User: The target is the phage XkdN-like protein from Eubacteriales.

Target sequence: MDKSLMQFLHPDRKPNATFRLNSFGDAEFEMRVLTADEMAQMSVEVQTKGLKGLEALYPTIAASLVRPNLRSAELLDALSEREGRKILSPTDALKSMFTAGEIGALLSIYNEHADVTVDFGKKVEEAKN

Starting binder sequence: SRKLTMDELLEKMFNIVGEYASMEGIFNFVVNVMKEKPVDDLPDEMSEEEKKEVKELYEEYKKLRKENS

Modelled complex:
Amino acid sequence: MDKSLMQFLHPDRKPNATFRLNSFGDAEFEMRVLTADEMAQMSVEVQTKGLKGLEALYPTIAASLVRPNLRSAELLDALSEREGRKILSPTDALKSMFTAGEIGALLSIYNEHADVTVDFGKKVEEAKN
Amino acid sequence: SRKLTMDELLEKMFNIVGEYASMEGIFNFVVNVMKEKPVDDLPDEMSEEEKKEVKELYEEYKKLRKENS
């Protein structure tokens, strides 16, 4: 198989981001970058549910979090017990777990982690300087 | 009785801008606010009164953030 084809099929991307938030002590967050298909699905969800303001960002944040896993039955059950009501969706879990400031922080981390570096032949440009 | 918390200020700003901005637009706005960058590119569809309100909320947010740092 052509090496170039293998590189296009199996890109070497950054590992998931890991970080902590002050309010969660030693708990380590893990966040992944969504694919273009996933981002399109999040956009459709925002439109079909009529999500506005900060809530328009919840599907993206919830999908990007590997840890905490907002799809986990164990987590959702624990949140439901804590809140005294049924918390059944990742976006409802997100709303119950985090402040607006923490949501903003998660988005900022996602944005920085998803950023892509492009090399437009910098070797040639550096040689000219 | 009426002083907004940092979270209430953020929610209010995000909801006002989110009424007009695309998903990408509100995403970028949130990121800029959290990084304390200028918020000069508010949606054209917003009234001048709404733009002024968002900028005032942002200044109050930055003030409270500094006090809590």
């Amino acid at each position: 198989m052509d090496k170039s084809l293998m590189q296009f099929l199996h890109p070497d991307r950054k590992p998931n981001a890991t970080f902590r938030l002050n309010s969660f002590g030693d708990a380590e967050f893990e966040m992944r970058v969504l694919t273009a298909d996933e981002m399109a699905q999040m956009s459709v969800e925002v439109q079909t549910k009529g999500l506005k303001g900060l809530e328009a960002l919840y599907p993206t944040i919830a999908a990007s979090l590997v840890r905490p896993n907002l799809r986990s039955a164990e987590l959702l059950d624990a949140l439901s017990e804590r809140e005294g009501r049924k918390i059944l969706s990742p976006t409802d879990a997100l709303k119950s777990m985090f402040t607006a400031g923490e949501i903003g922080a998660l988005l900022s981390i996602y944005n920085e982690h998803a950023d892509v570096t492009v090399d437009f032949g910098k070797k040639v440009e550096e040689a000219k300087n | 009785s009426r002083k907004l918390t940092m979270d209430e200020l953020l929610e209010k700003m995000f909801n006002i801008v989110g009424e007009y901005a695309s998903m990408e637009g509100i995403f970028n706005f949130v990121v800029n606010v959290m990084k304390e960058k200028p918020v000069d590119d508010l949606p054209d569809e917003m009234s001048e009164e709404e733009k002024k309100e968002v900028k005032e909320l942002y200044e109050e947010y930055k003030k409270l953030r500094k006090e809590n740092s």

Model: All structures and changes in binding described here are predictions, not measurements.

User: What does Gly18Val do in the binder's first helix?

Model: Predicted affinity decreases sharply against the starting design, our initial reference. Gly18 lightly touches target Lys52 and Gly53, whereas the mutant cannot be placed reliably. A branched side chain probably lacks room where the helix approaches the target.

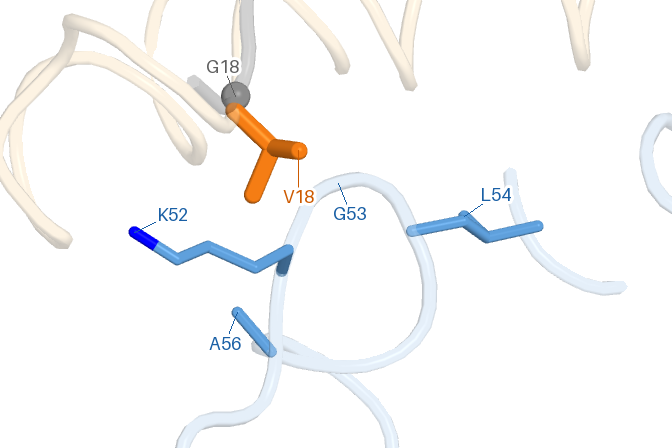
Gly18Val overlaid on the reference pose, with the old residue gray, the new one orange and target Lys52, Gly53, Leu54 and Ala56 blue. Only one of the repeated predictions is pictured each time, with dashes for its possible hydrogen bonds; the description keeps to bonds found in a majority of the models.

User: What about Phe27Gly, in the second helix?

Model: The modelled interface deteriorates. Phe27 rests against target Leu57, Leu107, Tyr110 and Asn111, while glycine only grazes the leucines, probably leaving a hydrophobic patch uncovered. Binder Leu10 also loses contact with target Ala100, and binder Val30 with target Leu57.

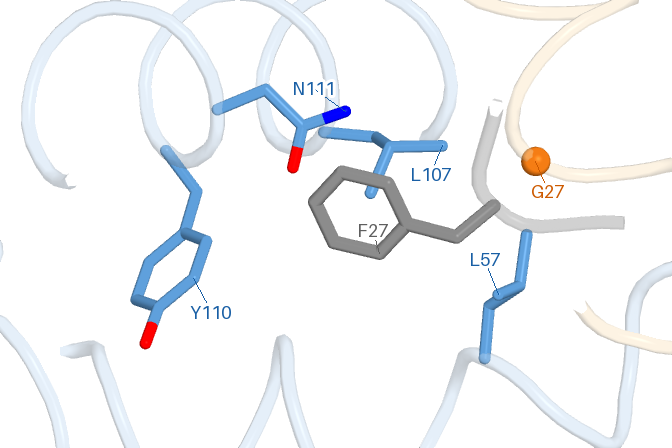
Phe27Gly beside target Leu57, Leu107, Tyr110 and Asn111.

User: And Phe27Val?

Model: Predicted affinity decreases. Of the ring's target partners, valine keeps only Leu57, suggesting that this position needs reach as well as hydrophobicity. Binder Leu10 also parts from target Ala100, and binder Met23 from target Met42 and Ser43.

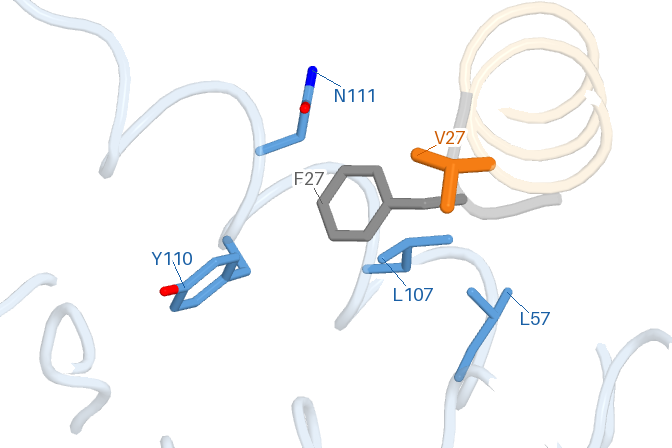
Phe27Val with target Leu57, Leu107, Tyr110 and Asn111.

User: How does Glu19Ser fare in the first helix?

Model: Predicted affinity is essentially unchanged. Glu19 only brushes target Lys52, and serine makes no lasting contact, so the opposite charges seem to contribute little. Binder Met23 loses target Met42 without evident cost.

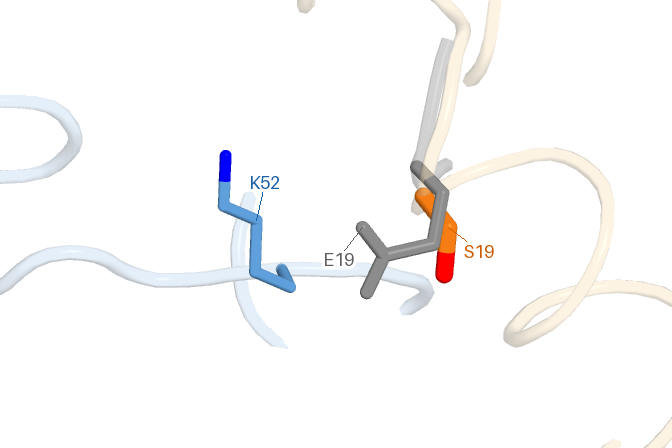
Glu19Ser near target Lys52.

User: What happens with Met23Val and Ile26Phe together in the second helix?

Model: The modelled interface holds about level. Met23 lies against target Met42, Ser43 and Val46, of which valine keeps only Val46. Phe26 retains isoleucine's contact with target Leu57 and adds Gly53, while binder Phe27 loses target Tyr110. The substitutions could be individually neutral or offset each other.

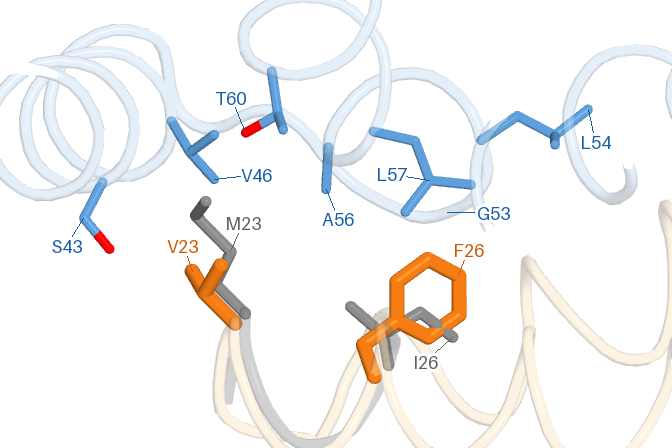
Met23Val and Ile26Phe with target Ser43, Val46, Gly53 and Leu57.

User: What does Met23Trp do?

Model: It leaves predicted affinity about the same. Tryptophan keeps target Val46, trades Met42 and Ser43 for Met39, Ala56 and Leu57, and hydrogen-bonds to the Ala56 backbone. A large ring apparently fits, but the contacts do not explain why it brings no gain.

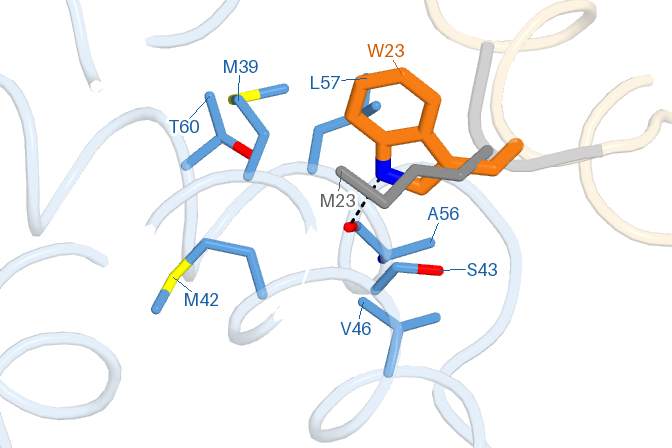
Met23Trp among target Met39, Val46, Ala56 and Leu57.

User: And Met23Ser?

Model: Again, predicted affinity hardly moves. Serine gives up methionine's packing and just skims target Ala56 and Leu57. The binder shifts: its Ile26 gains target Gly53, its Phe27 loses target Tyr110, and its Val30 loses target Leu57. Packing at position 23 appears dispensable.

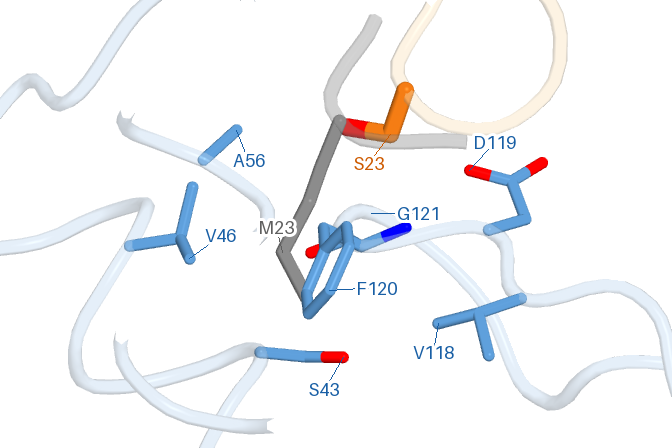
Met23Ser with target residues including Ser43, Val46 and Ala56.

User: How about Gly18Ser with Val30Asn?

Model: The modelled interface deteriorates severely. In the reference, Gly18 sits by target Lys52 and Gly53, and Val30 in the second helix meets target Leu57 and Leu107. The mutant has no dependable placement. Crowding at position 18 or a polar amide against the leucines could each be responsible.

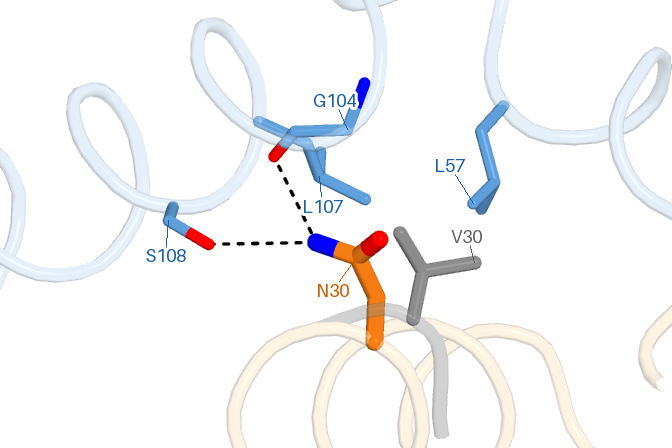
Val30Asn, from the double mutant, with target Leu57, Gly104, Leu107 and Ser108.

User: What comes of Glu19Ile?

Model: There is no appreciable change in predicted affinity. The faint contact with target Lys52 disappears, and the hydrophobic isoleucine finds no steady partner.

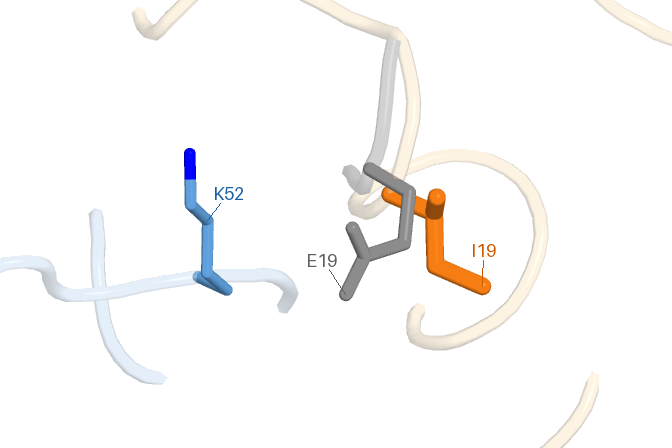
Glu19Ile near target Lys52.

User: And Met34Gln, further along the second helix?

Model: Predicted affinity decreases. Met34 lies over target Gly104, while the mutant's placement is too uncertain to assign contacts. A helical glycine leaves a shallow surface that may suit flexible, nonpolar methionine better than a similarly sized amide.

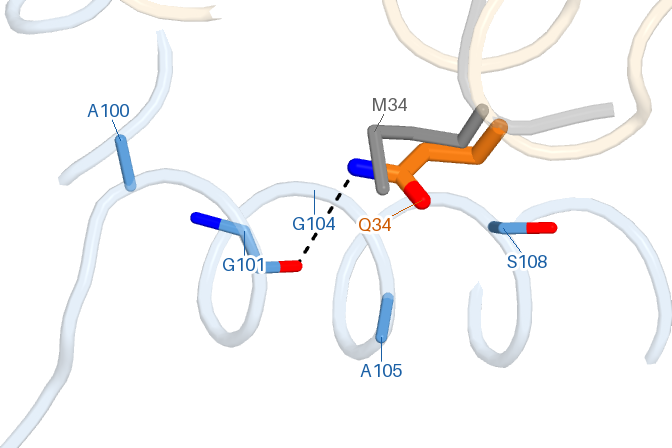
Met34Gln facing target Gly101, Gly104, Ala105 and Ser108.

User: What does Gly18Leu do?

Model: It causes a large decrease in predicted affinity. Glycine's light contact with target Lys52 and Gly53 gives way to an unreliable pose, as with valine. Both results suggest that this spot cannot accommodate bulk.

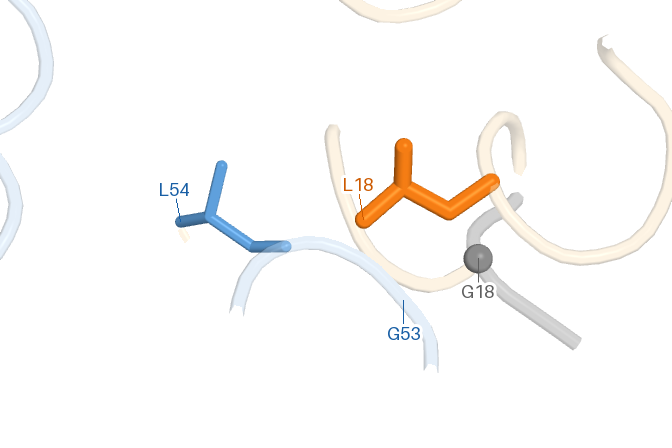
Gly18Leu beside target Gly53 and Leu54.

User: How does Glu19Asp compare?

Model: The modelled interface is comparable to the reference. The shorter aspartate keeps the negative charge, still grazes target Lys52 and now brushes Gly53, but these contacts seem too marginal to matter.

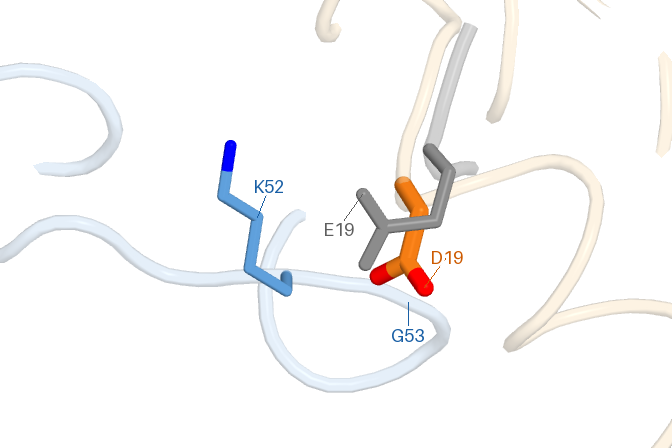
Glu19Asp near target Lys52 and Gly53.

User: What about Phe27Tyr?

Model: Predicted affinity increases, and this mutant becomes the reference. The ring keeps target Leu57, Leu107 and Asn111, loses Tyr110, and gains a hydrogen bond to Asn111. Binder Gly18 also forms a backbone-to-backbone hydrogen bond with target Gly53, while binder Met23 loses target Met42. Tyrosine plausibly preserves the aromatic coverage that glycine and valine lack while engaging the patch's polar edge.

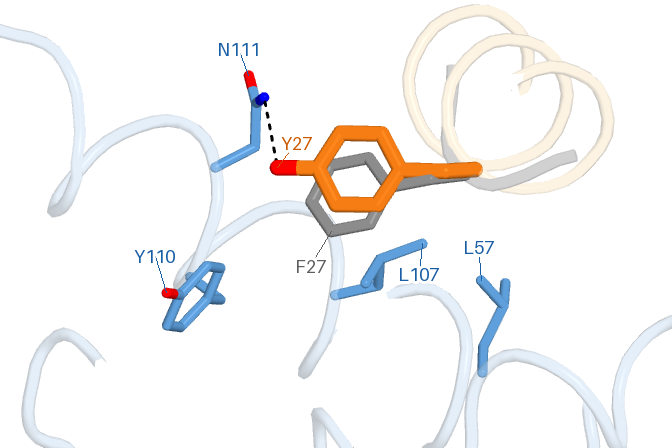
Phe27Tyr with target Leu57, Leu107, Tyr110 and Asn111.

User: From there, what do Phe14Tyr and Tyr27Arg do?

Model: The modelled interface deteriorates greatly. In the reference, Phe14 in the first helix rests on target Leu54, and Tyr27 engages target Leu57, Leu107 and Asn111. The mutant yields no trustworthy arrangement. Placing arginine's charge against leucines is a likely penalty, but the added hydroxyl at position 14 may also contribute.

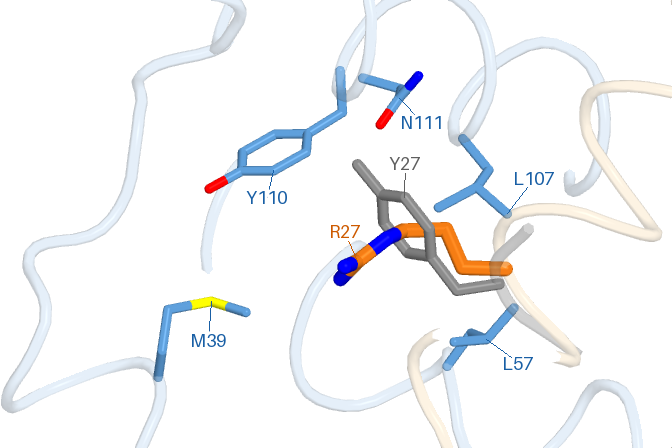
Tyr27Arg, from the double mutant, with target Leu57, Leu107, Tyr110 and Asn111.

User: What is the effect of Ile26Met?

Model: The modelled interface improves, so Met26 joins Tyr27 in the reference. Isoleucine contacts target Leu57 alone, whereas methionine spans Gly53, Leu54 and Leu57, although binder Tyr27 loses target Leu57. The longer, unbranched chain probably follows this surface more closely.

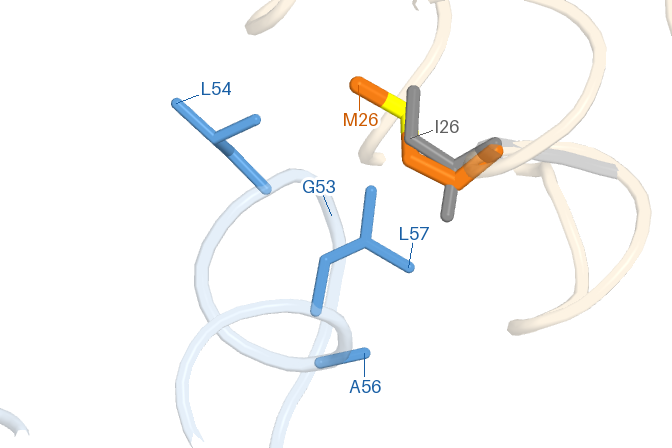
Ile26Met against target Gly53, Leu54, Ala56 and Leu57.

User: And Glu19Asp on this background?

Model: Predicted affinity stays about level. Glutamate's glancing contact with target Lys52 goes and nothing stable replaces it, consistent with a peripheral position.

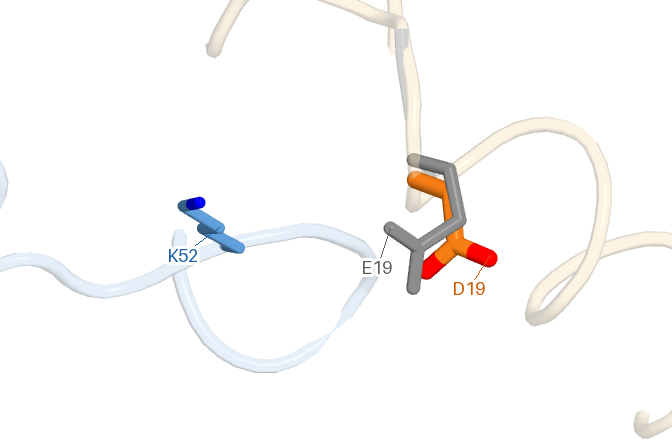
Glu19Asp on the Met26 and Tyr27 background, near target Lys52.

User: What happens when Asp7Asn accompanies Met23Val?

Model: Predicted affinity increases, and both substitutions enter the reference. In the first helix, Asp7 hydrogen-bonds to the backbone of target Gly101, and Asn7 bonds to that of Ala100 too. Position 23 drops target Ser43 and Val46 but keeps Ala56. Binder Tyr27 regains target Leu57, binder Met34 gains target Ser108, and binder Gly18 loses its bond to target Gly53.

An amide can both donate and accept hydrogen bonds, which may suit this stretch of backbone. However, neither substitution appears alone, so the gain belongs to the pair.

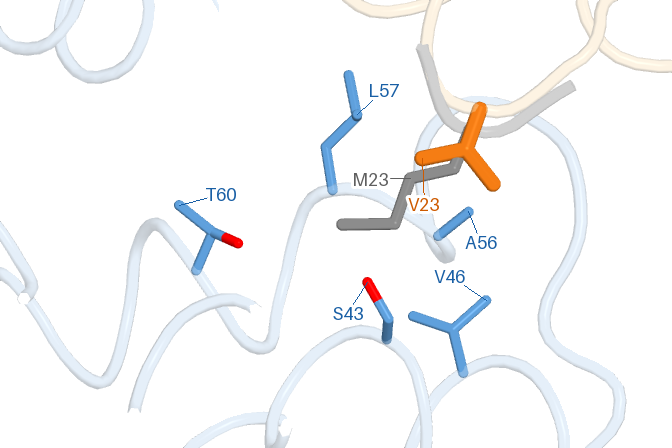
Met23Val, from the double mutant, with target Ser43, Val46, Ala56 and Leu57.

User: What about Glu36Gly, in the loop after the second helix?

Model: The modelled interface is much the same. Neither residue holds a contact with the target, which probably explains the indifference.

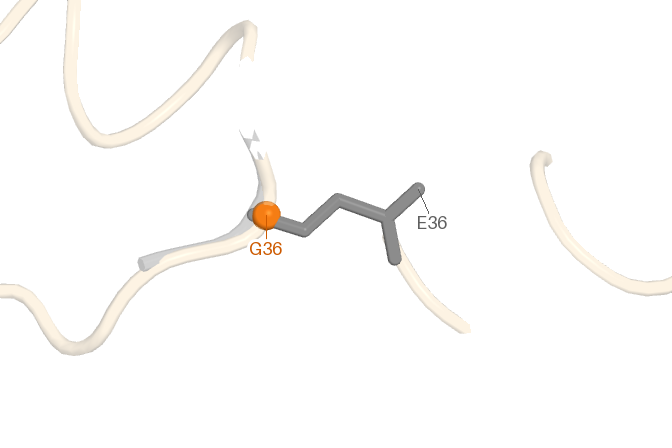
Glu36Gly, with no target residue close enough to draw.

User: And Lys37Glu next to it?

Model: Reversing the charge makes little difference to predicted affinity, and the reference stands. Neither side chain steadily touches the target. Binder Asn7 gains a hydrogen bond to target Thr99 without apparent benefit.

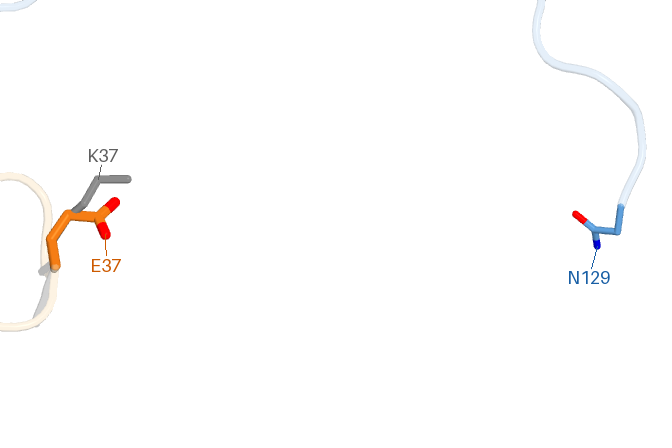
Lys37Glu with target Asn129.

User: Which design is best overall?

Model: The one carrying Asp7Asn, Met23Val, Ile26Met and Phe27Tyr. Its interface is confidently modelled, and its predicted affinity is far above that of the starting design.

Final binder sequence: SRKLTMNELLEKMFNIVGEYASVEGMYNFVVNVMKEKPVDDLPDEMSEEEKKEVKELYEEYKKLRKENS

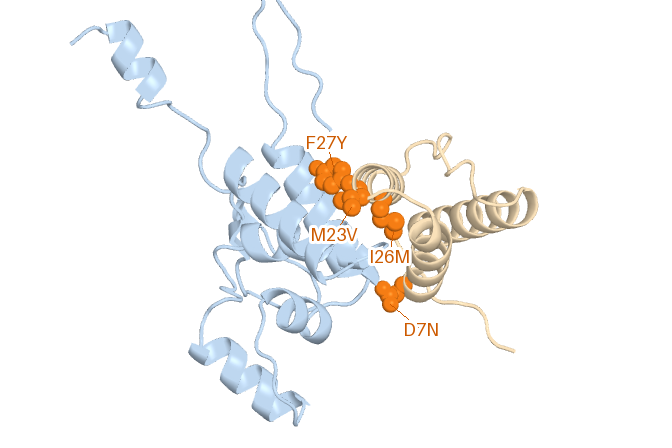
The final complex, with the target pale blue, the binder pale orange and the substituted side chains as orange spheres.

User: What does this target want from a binder?

Model: The predictions favor a nonpolar helical face edged with hydrogen bonds. At its center, binder position 27 does best with tyrosine, covering target Leu57 and Leu107 and bonding to Asn111. Flexible methionine suits position 26, across target Gly53, Leu54 and Leu57, and position 34, over target Gly104, Ala105 and Ser108.

Binder Val30 and Val31 add packing against target Leu107, binder Phe14 meets target Leu54 and Ala100, and binder Asn7 bonds to the target backbone at Ala100 and Gly101, though their individual contributions are not isolated.

The predictions also favor keeping glycine at binder position 18, and avoiding small residues at 27 and glutamine at 34. Arginine at 27 and asparagine at 30 are suspect, but only on evidence from double mutants. Positions 19 and 23 tolerate varied side chains, and the loop substitutions at 36 and 37 leave predicted affinity essentially unchanged.